# Redesigning a minibinder for 7,8-dihydro-8-oxoguanine triphosphatase

The target is 7,8-dihydro-8-oxoguanine triphosphatase from Bacillales.

Target sequence: MSKVTLTNMCMIYDKEANKVLVQERVKSWKGISFPGGHVEDGESLIDSAIREVREETGLTISSLESCGIIYWYNDETGEKFFVFNYRTDIFSGELLDKTEEGRVFWIDKDDLKKLPLSEGMRERLPMFFEKAYSEGFGIWNKDNVGQLIWL

Starting binder: QEEIREKKEAVFKEMKELMENYNKEMGKLEAAAAKTTDEEEKKKLEKLMKELEEEFDKKFDELLKELQKLQKELKEAEQ

Computed backbone of the complex, before any changes:
Amino acid sequence: MSKVTLTNMCMIYDKEANKVLVQERVKSWKGISFPGGHVEDGESLIDSAIREVREETGLTISSLESCGIIYWYNDETGEKFFVFNYRTDIFSGELLDKTEEGRVFWIDKDDLKKLPLSEGMRERLPMFFEKAYSEGFGIWNKDNVGQLIWL
Amino acid sequence: QEEIREKKEAVFKEMKELMENYNKEMGKLEAAAAKTTDEEEKKKLEKLMKELEEEFDKKFDELLKELQKLQKELKEAEQ
């Protein structure tokens, strides 16, 4: 059986302040992105995104809107890797300053592209802001990582 | 307002340079660690990785504090 990995990413938008919430993770490869993580066994996709945001940011979110998916297929092993993208402007609670997974902070929406975003993140932004695509599809193997085809 | 925006642009540039340098140096350390089977060399590399991470954290926190200060100042100047 080929491995299937399910993950999520959620843009949280504070429309009164015109800010989005971003995260810098404690990882060997640095880059700024939106909160998210792995879907655990037995979780719905939406519940997983809500849990990841709560764990990483301290915020409780609801009314998640789908922003499409990223689907990576390994043409050597048959592995499948999914990112389920969401957005919401409905949130409550107090933001955590720093966790063992990294730090989160609000940034003016108009400054987002000026941050050192994680690889591929800049190209994904139209999914979150404009719902520009239903899917980004790519193929990878041990020798190559292909470009995403936007659909 | 223009002076504050210029200072913000400088902070964004420094954040970009900090992350690019970190990722470049960490990539070198990770490649070396993946190639070696010498346990003492692995320990040295892991120590260097930890030191690089700690240096990144300190500098990034300083830049983030400056950015948040400038965002507040800009909002106040626009009122």

Every structure and outcome here is a computed prediction, and none comes from measurement.

1. What happens with N to Y at position 23 and F to H at position 56? In the starting binder, our first baseline, N23 touches target W29 and K30, while F56 rests against target E24 and K30. Predicted binding is about the same, so the baseline stays. The binder shifts, with Y23 hydrogen bonding to the backbone of target R25 and G31, and H56 to target E24. Contacts lost elsewhere may offset these gains.

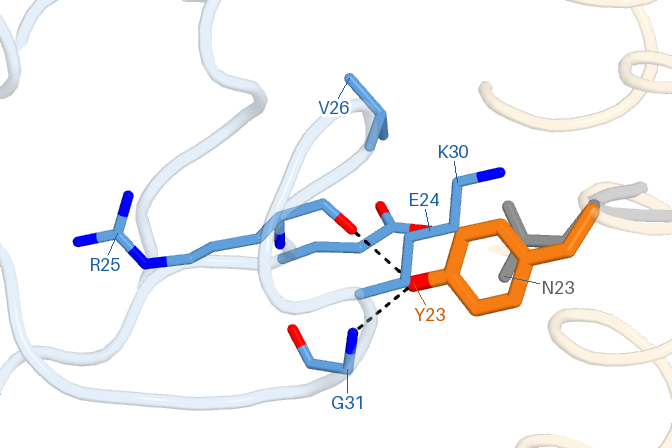
N to Y at position 23 near target R25, K30 and G31, with the old binder overlaid on the new pose (old side chain gray, new orange, target residues blue). Throughout, dashed lines are the polar contacts of just the one model drawn; only those that persist from model to model count as bonds in the text.

2. How about K to L at position 8, F to H at 60 and L to A at 64? Binder K8 forms salt bridges with target D108 and D111, F60 lies against target E24, R103 and F105, and L64 meets that same F105. The variant is predicted to bind far worse and is dropped. L8 only grazes target D111, H60 hydrogen bonds to target E24, and A64 has no lasting partner. Losing the nonpolar cover over target F105 and R103 is a plausible cause.

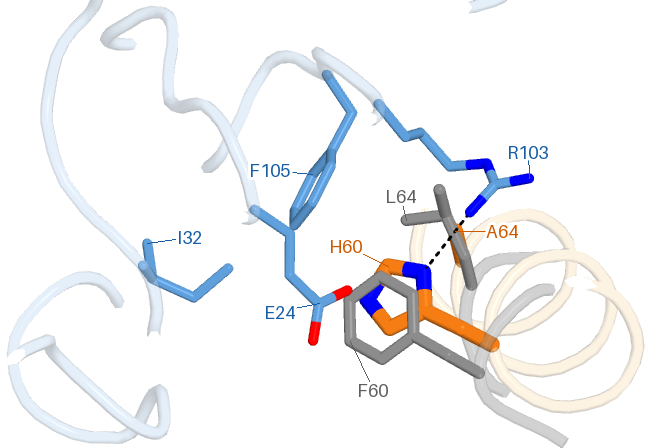
F to H at position 60 and L to A at 64, with target E24, R103 and F105.

3. What do K to Y at position 8 and E to N at 53 do? Both old residues form salt bridges, K8 with target D108 and D111, and E53 with target K30. The pair is predicted to impair binding and is not kept. Y8 hydrogen bonds to target D111, while N53 loses steady contact. Neutral side chains probably recover too little of the charge attraction.

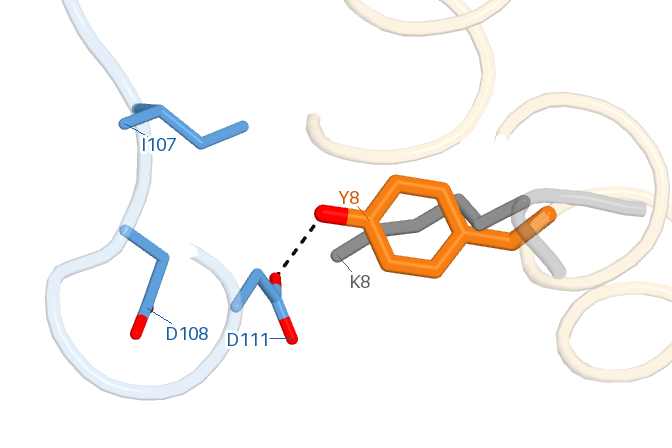
K to Y at position 8, with target I107, D108 and D111.

4. What follows from F to S at position 12 and F to M at 56? Binder F12 nestles among target I107, D111, K114 and L115, and F56 touches target E24 and K30. This variant is predicted to bind worse, leaving the baseline unchanged. The pose moves: S12 holds only target K114, hydrogen bonding to its backbone, and M56 only target E24. Serine is likely too small to fill the ring's space, though either replacement could contribute.

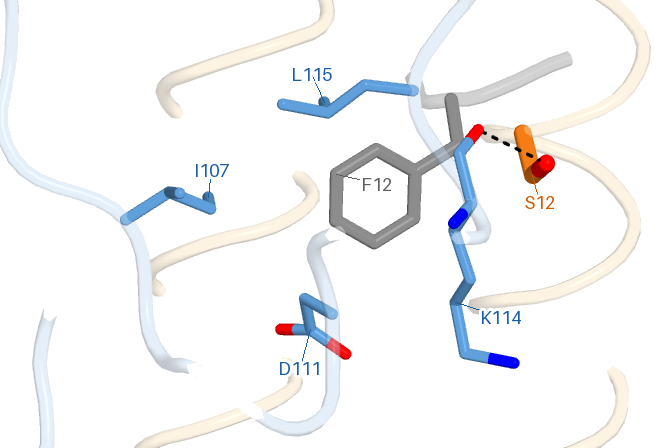
F to S at position 12, with target I107, D111, K114 and L115.

5. What about F to E at position 60 and L to K at 67? Binder F60 contacts target E24, R103 and F105, whereas L67 just brushes target F105 and I107. Predicted binding is far worse, and the variant is discarded. No reliable pose emerges, so its contacts cannot be read. Charged groups may be costly beside this partly nonpolar surface, particularly an acid near target E24.

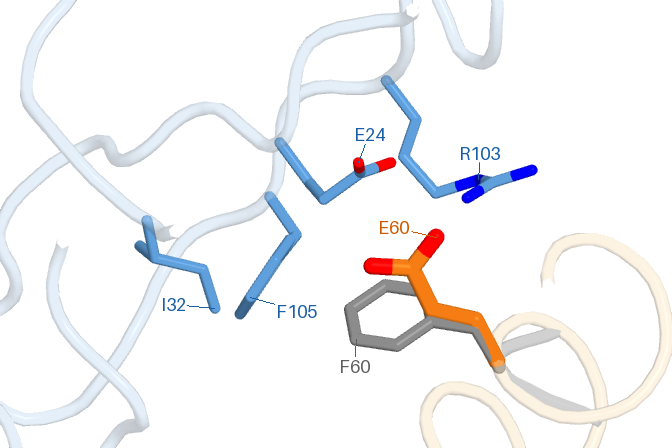
F to E at position 60, overlaid on the baseline's pose, with target E24, R103 and F105.

6. How does the binder respond to K to R at position 16, M to Y at 26 and F to Y at 56? K16 skims target P116, M26 touches target S28, and F56 meets target E24 and K30. Together these are predicted to improve binding, and the variant becomes the baseline. R16 lies against target P116 and hydrogen bonds to the backbone of target K114. Y26 keeps its predecessor's contact, as does Y56, which adds a hydrogen bond to target E24. Adding polar bonds while preserving packing probably helps, but no single replacement can be credited.

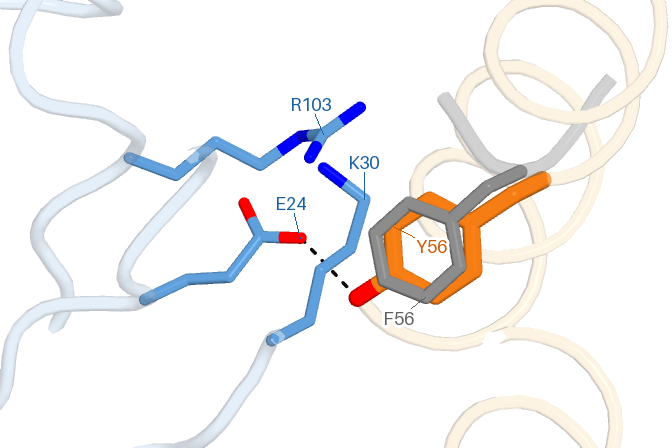
F to Y at position 56, with target E24, K30 and R103.

7. What comes of M to T at position 19 and Q to M at 71? In the baseline, M19 touches target K30 and P116, and Q71 hydrogen bonds to the backbone of target D108. The variant is predicted to bind better and takes over as the baseline. T19 keeps the same partners with a shorter side chain, and M71 settles against target I107. That nonpolar pairing may help, as may the contact binder R16 gains with target K114.

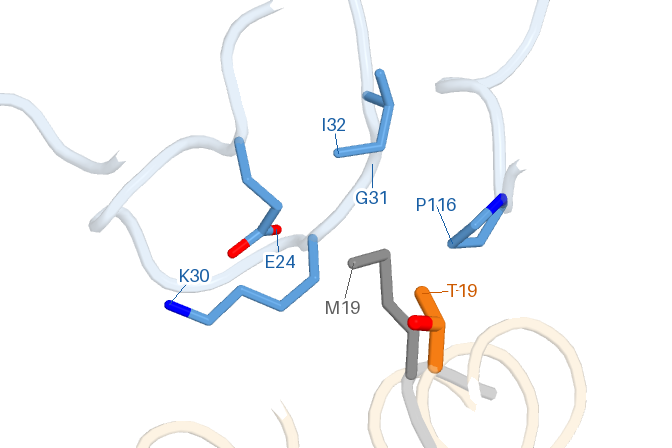
M to T at position 19, with target K30, I32 and P116.

8. Do E to I at position 25 and K to D at 50 matter? Neither old residue has a lasting target contact. Predicted binding is essentially unchanged, and the baseline stands. The new side chains also stay clear of the target, which likely explains this, although binder E53 now reaches target K27.

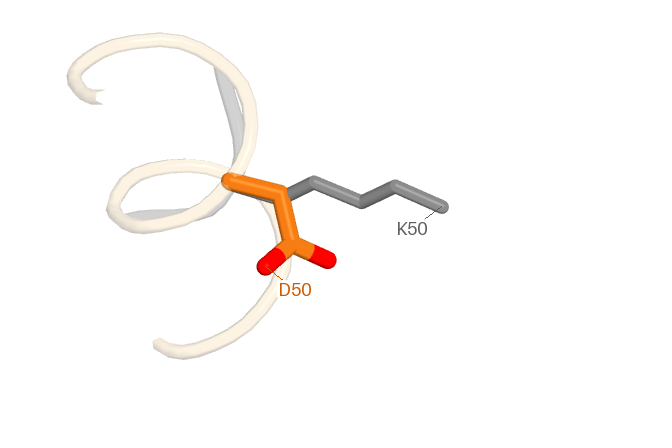
K to D at position 50, with no target residue close enough to draw.

9. What is the effect of E to D at position 9 and D to A at 57? Binder E9 lies along target K114 and pairs with its charge, close to the like-charged target D111. Binder D57 forms salt bridges with target K30 and R103. The replacements are predicted to impair binding and are set aside. D9 keeps the salt bridge but loses the packing, and A57 merely grazes target V26. Either loss could be responsible.

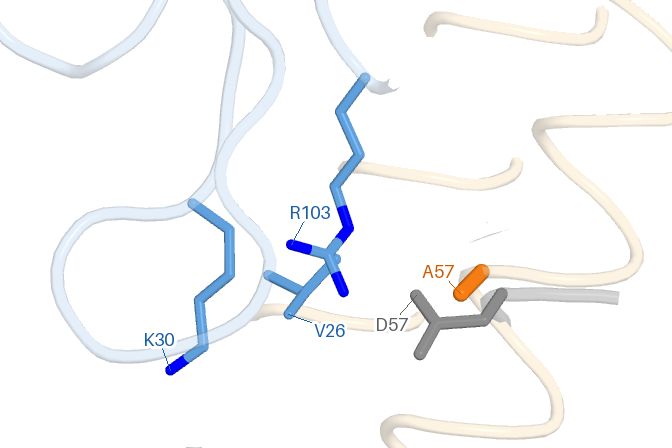
D to A at position 57, with target V26, K30 and R103.

10. What if we combine K to A at position 13, E to K at 30 and E to D at 53? Binder K13 has no steady partner, E30 brushes target W29, and E53 forms a salt bridge with target K30. The variant is predicted to bind about as well, so the baseline remains. Positions 13 and 30 stay peripheral, and D53 preserves the salt bridge. Set beside variant 3, this suggests that charge matters more than length at position 53.

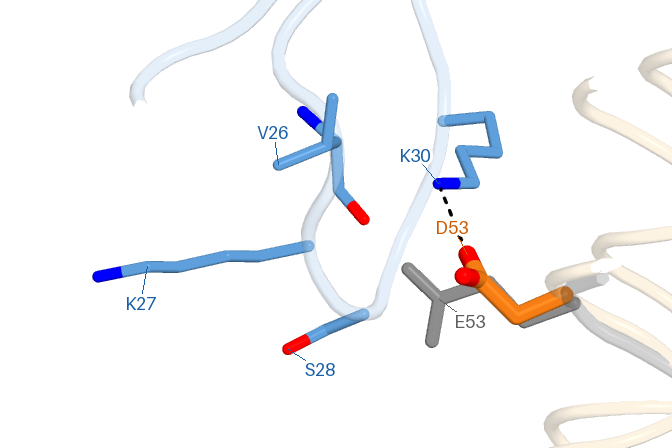
E to D at position 53, with target K27, S28 and K30.

11. Where do K to Y at position 8, E to K at 9 and F to L at 60 lead? In the baseline, these residues engage target D111, K114 and R103, respectively. The variant is predicted to bind far worse and is not adopted. Y8 hydrogen bonds to target D111, but K9 loses contact, plausibly repelled by target K114. L60 touches target E24 instead of R103, and binder Y56 and D57 lose bonds to those residues. Leucine may be a poor substitute for a flat ring here.

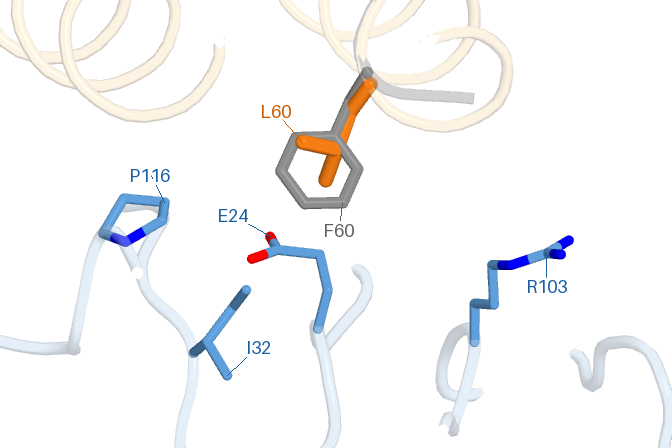
F to L at position 60, with target E24, I32 and R103.

12. How do E to I at position 9, Y to E at 56 and L to F at 64 fare? Binder E9 pairs with target K114, Y56 contacts target E24 and K30, and L64 touches target F105. They are predicted to impair binding greatly, and the baseline holds. I9 has no steady partner, while F64 touches target R103 and F105. E56 forms a salt bridge with target K30, but binder E53 and D57 lose theirs. The added acid may simply compete for a lysine that already has partners.

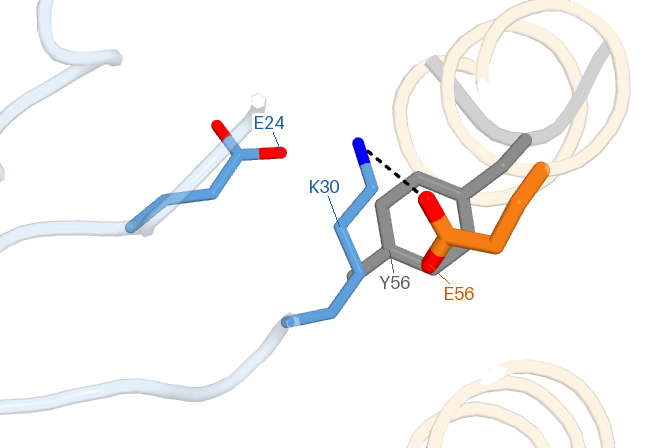
Y to E at position 56, with target E24 and K30.

13. What happens with K to R at position 8, N to F at 23 and F to H at 60? K8 pairs with target D111, N23 touches target W29 and hydrogen bonds to the backbone of target K30, and F60 rests on target R103. Predicted binding is far worse, so the variant is dropped. Its placement is too uncertain to assign contacts. Suspicion falls on position 60, since every variant replacing that phenylalanine suffers a large setback, though always alongside other replacements.

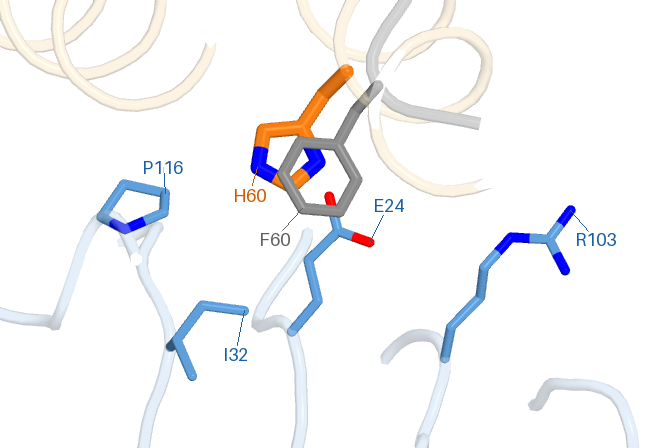
F to H at position 60, with target E24, I32 and R103.

14. What about K to M at position 8 with D to A at 57? Binder K8 forms a salt bridge with target D111, and D57 does so with target K30 and R103. The variant is predicted to bind much as before, and the baseline stays. Both new side chains only skim the target, but binder R5 now pairs with target D111, perhaps compensating. The old salt bridges appear dispensable here, which points toward position 9 as the trouble in variant 9.

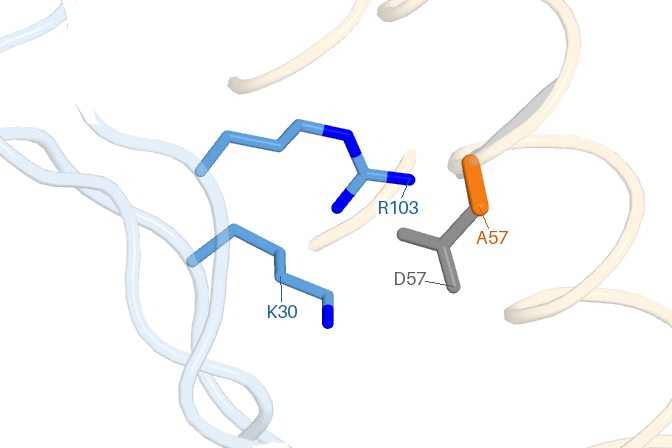
D to A at position 57, with target K30 and R103.

15. What do N to K at position 23 and L to S at 64 bring? Binder N23 contacts target W29 and the backbone of target K30, while L64 leans on target F105. This pair is predicted to impair binding and is left behind. K23 retains the backbone hydrogen bond but leaves target W29, and S64 hardly reaches target F105. Lost nonpolar contact is a likely cost, and placing a lysine beside target K30 may add another.

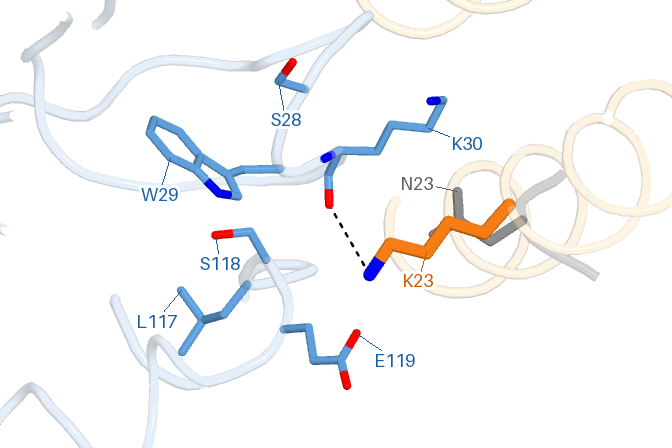
N to K at position 23, with target S28, W29 and K30.

16. How does Q to S at position 1 combine with E to D at 9 and D to A at 57? Binder Q1 has no steady contact, E9 lies along target K114, and D57 pairs with target K30 and R103. The variant is predicted to bind worse and is not kept. S1 and A57 have no lasting partners, and D9 again retains only its salt bridge. Since variant 14 tolerates A57, the shorter acid at position 9 is the likelier cause. In both D9 variants, binder R16 also loses its packing against target K114.

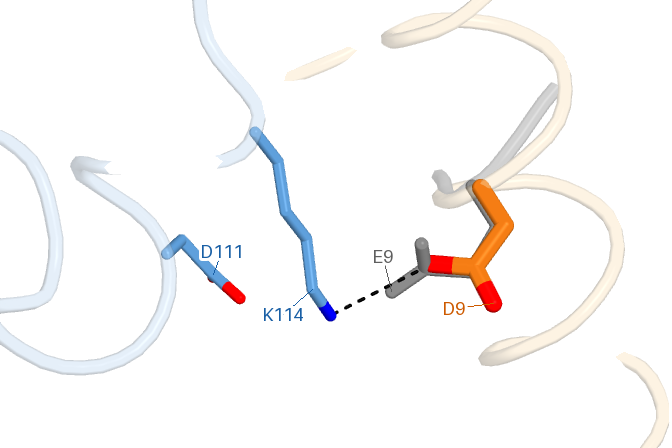
E to D at position 9, with target D111 and K114.

17. Do K to R at position 47 and L to Q at 48 make a difference? Neither old residue holds a steady contact with the target. Predicted binding stays about level, and the baseline is retained. R47 and Q48 are likewise away from the interface, probably leaving them little to influence.

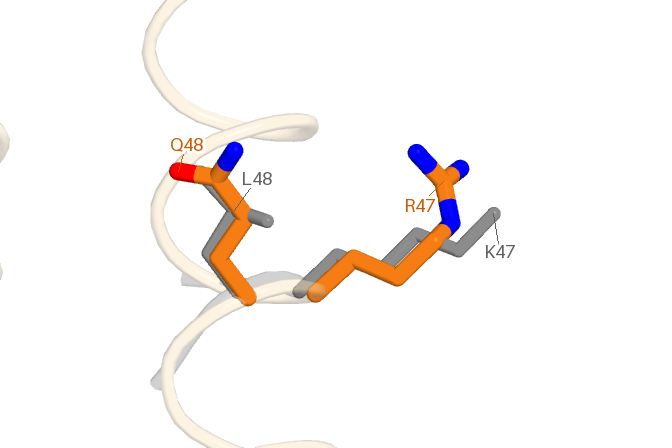
K to R at position 47 and L to Q at 48, with no target residue close enough to draw.

18. What results from E to M at position 30, D to S at 57 and D to E at 61? Binder E30 brushes target W29, D57 pairs with target K30 and R103, and D61 also pairs with that arginine. Predicted binding is little changed, so the baseline stands. M30 has no steady partner, S57 hydrogen bonds to target R103, and E61 keeps the salt bridge. Continued polar contact with the arginine may suffice, even though binder Y56 lets go of target E24.

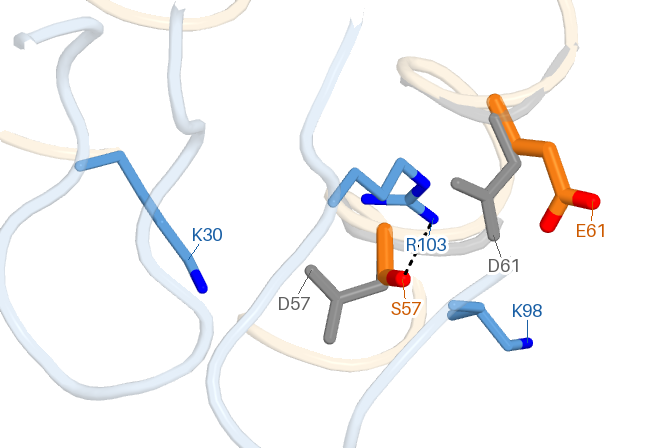
D to S at position 57 and D to E at 61, with target K30, K98 and R103.

The best design overall is variant 7, which has a confidently modelled interface and is predicted to bind better than the start. It carries K to R at position 16, M to T at 19, M to Y at 26, F to Y at 56 and Q to M at 71.

Final binder: QEEIREKKEAVFKEMRELTENYNKEYGKLEAAAAKTTDEEEKKKLEKLMKELEEEYDKKFDELLKELQKLMKELKEAEQ

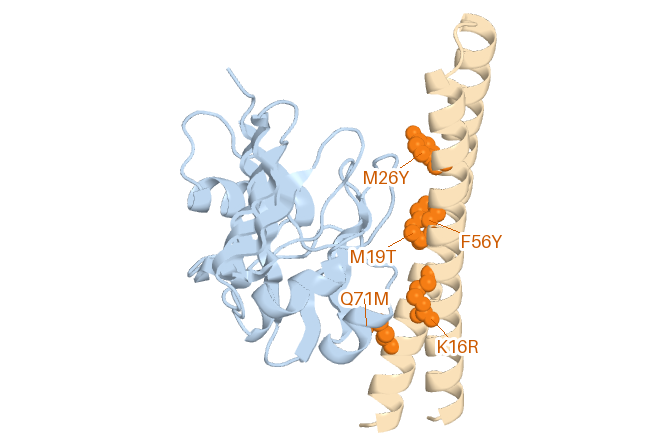
The final complex, with the target pale blue, the binder pale orange and side chains that differ from the start as orange spheres.

So what does this target want? On the binder's first helix, the predictions favor a large nonpolar ring at position 12, among target I107, K114 and L115, and a glutamate at 9 long enough to lie along target K114. Binder M15, R16 and T19 cover target P116, while Y22, N23 and Y26 hold the target loop from S28 to K30.

On the second helix, they favor phenylalanine at 60 against target R103, tyrosine at 56 beside target E24 and K30, leucine at 64 on target F105, and methionine at 71 on target I107. Acids at 53 and 61 complement target K30 and R103, and either length appears acceptable. Positions 8 and 57 can give up their charges in some combinations, and peripheral positions such as 13, 25, 30, 47, 48 and 50 look permissive.

The predictions argue against replacing binder F60, shrinking F12 or L64, shortening E9, removing the charge at 9 or 53, and crowding another acid in at 56. Because the replacements all come in groups, these preferences are inferences, best supported where the pattern repeats, at positions 60 and 9.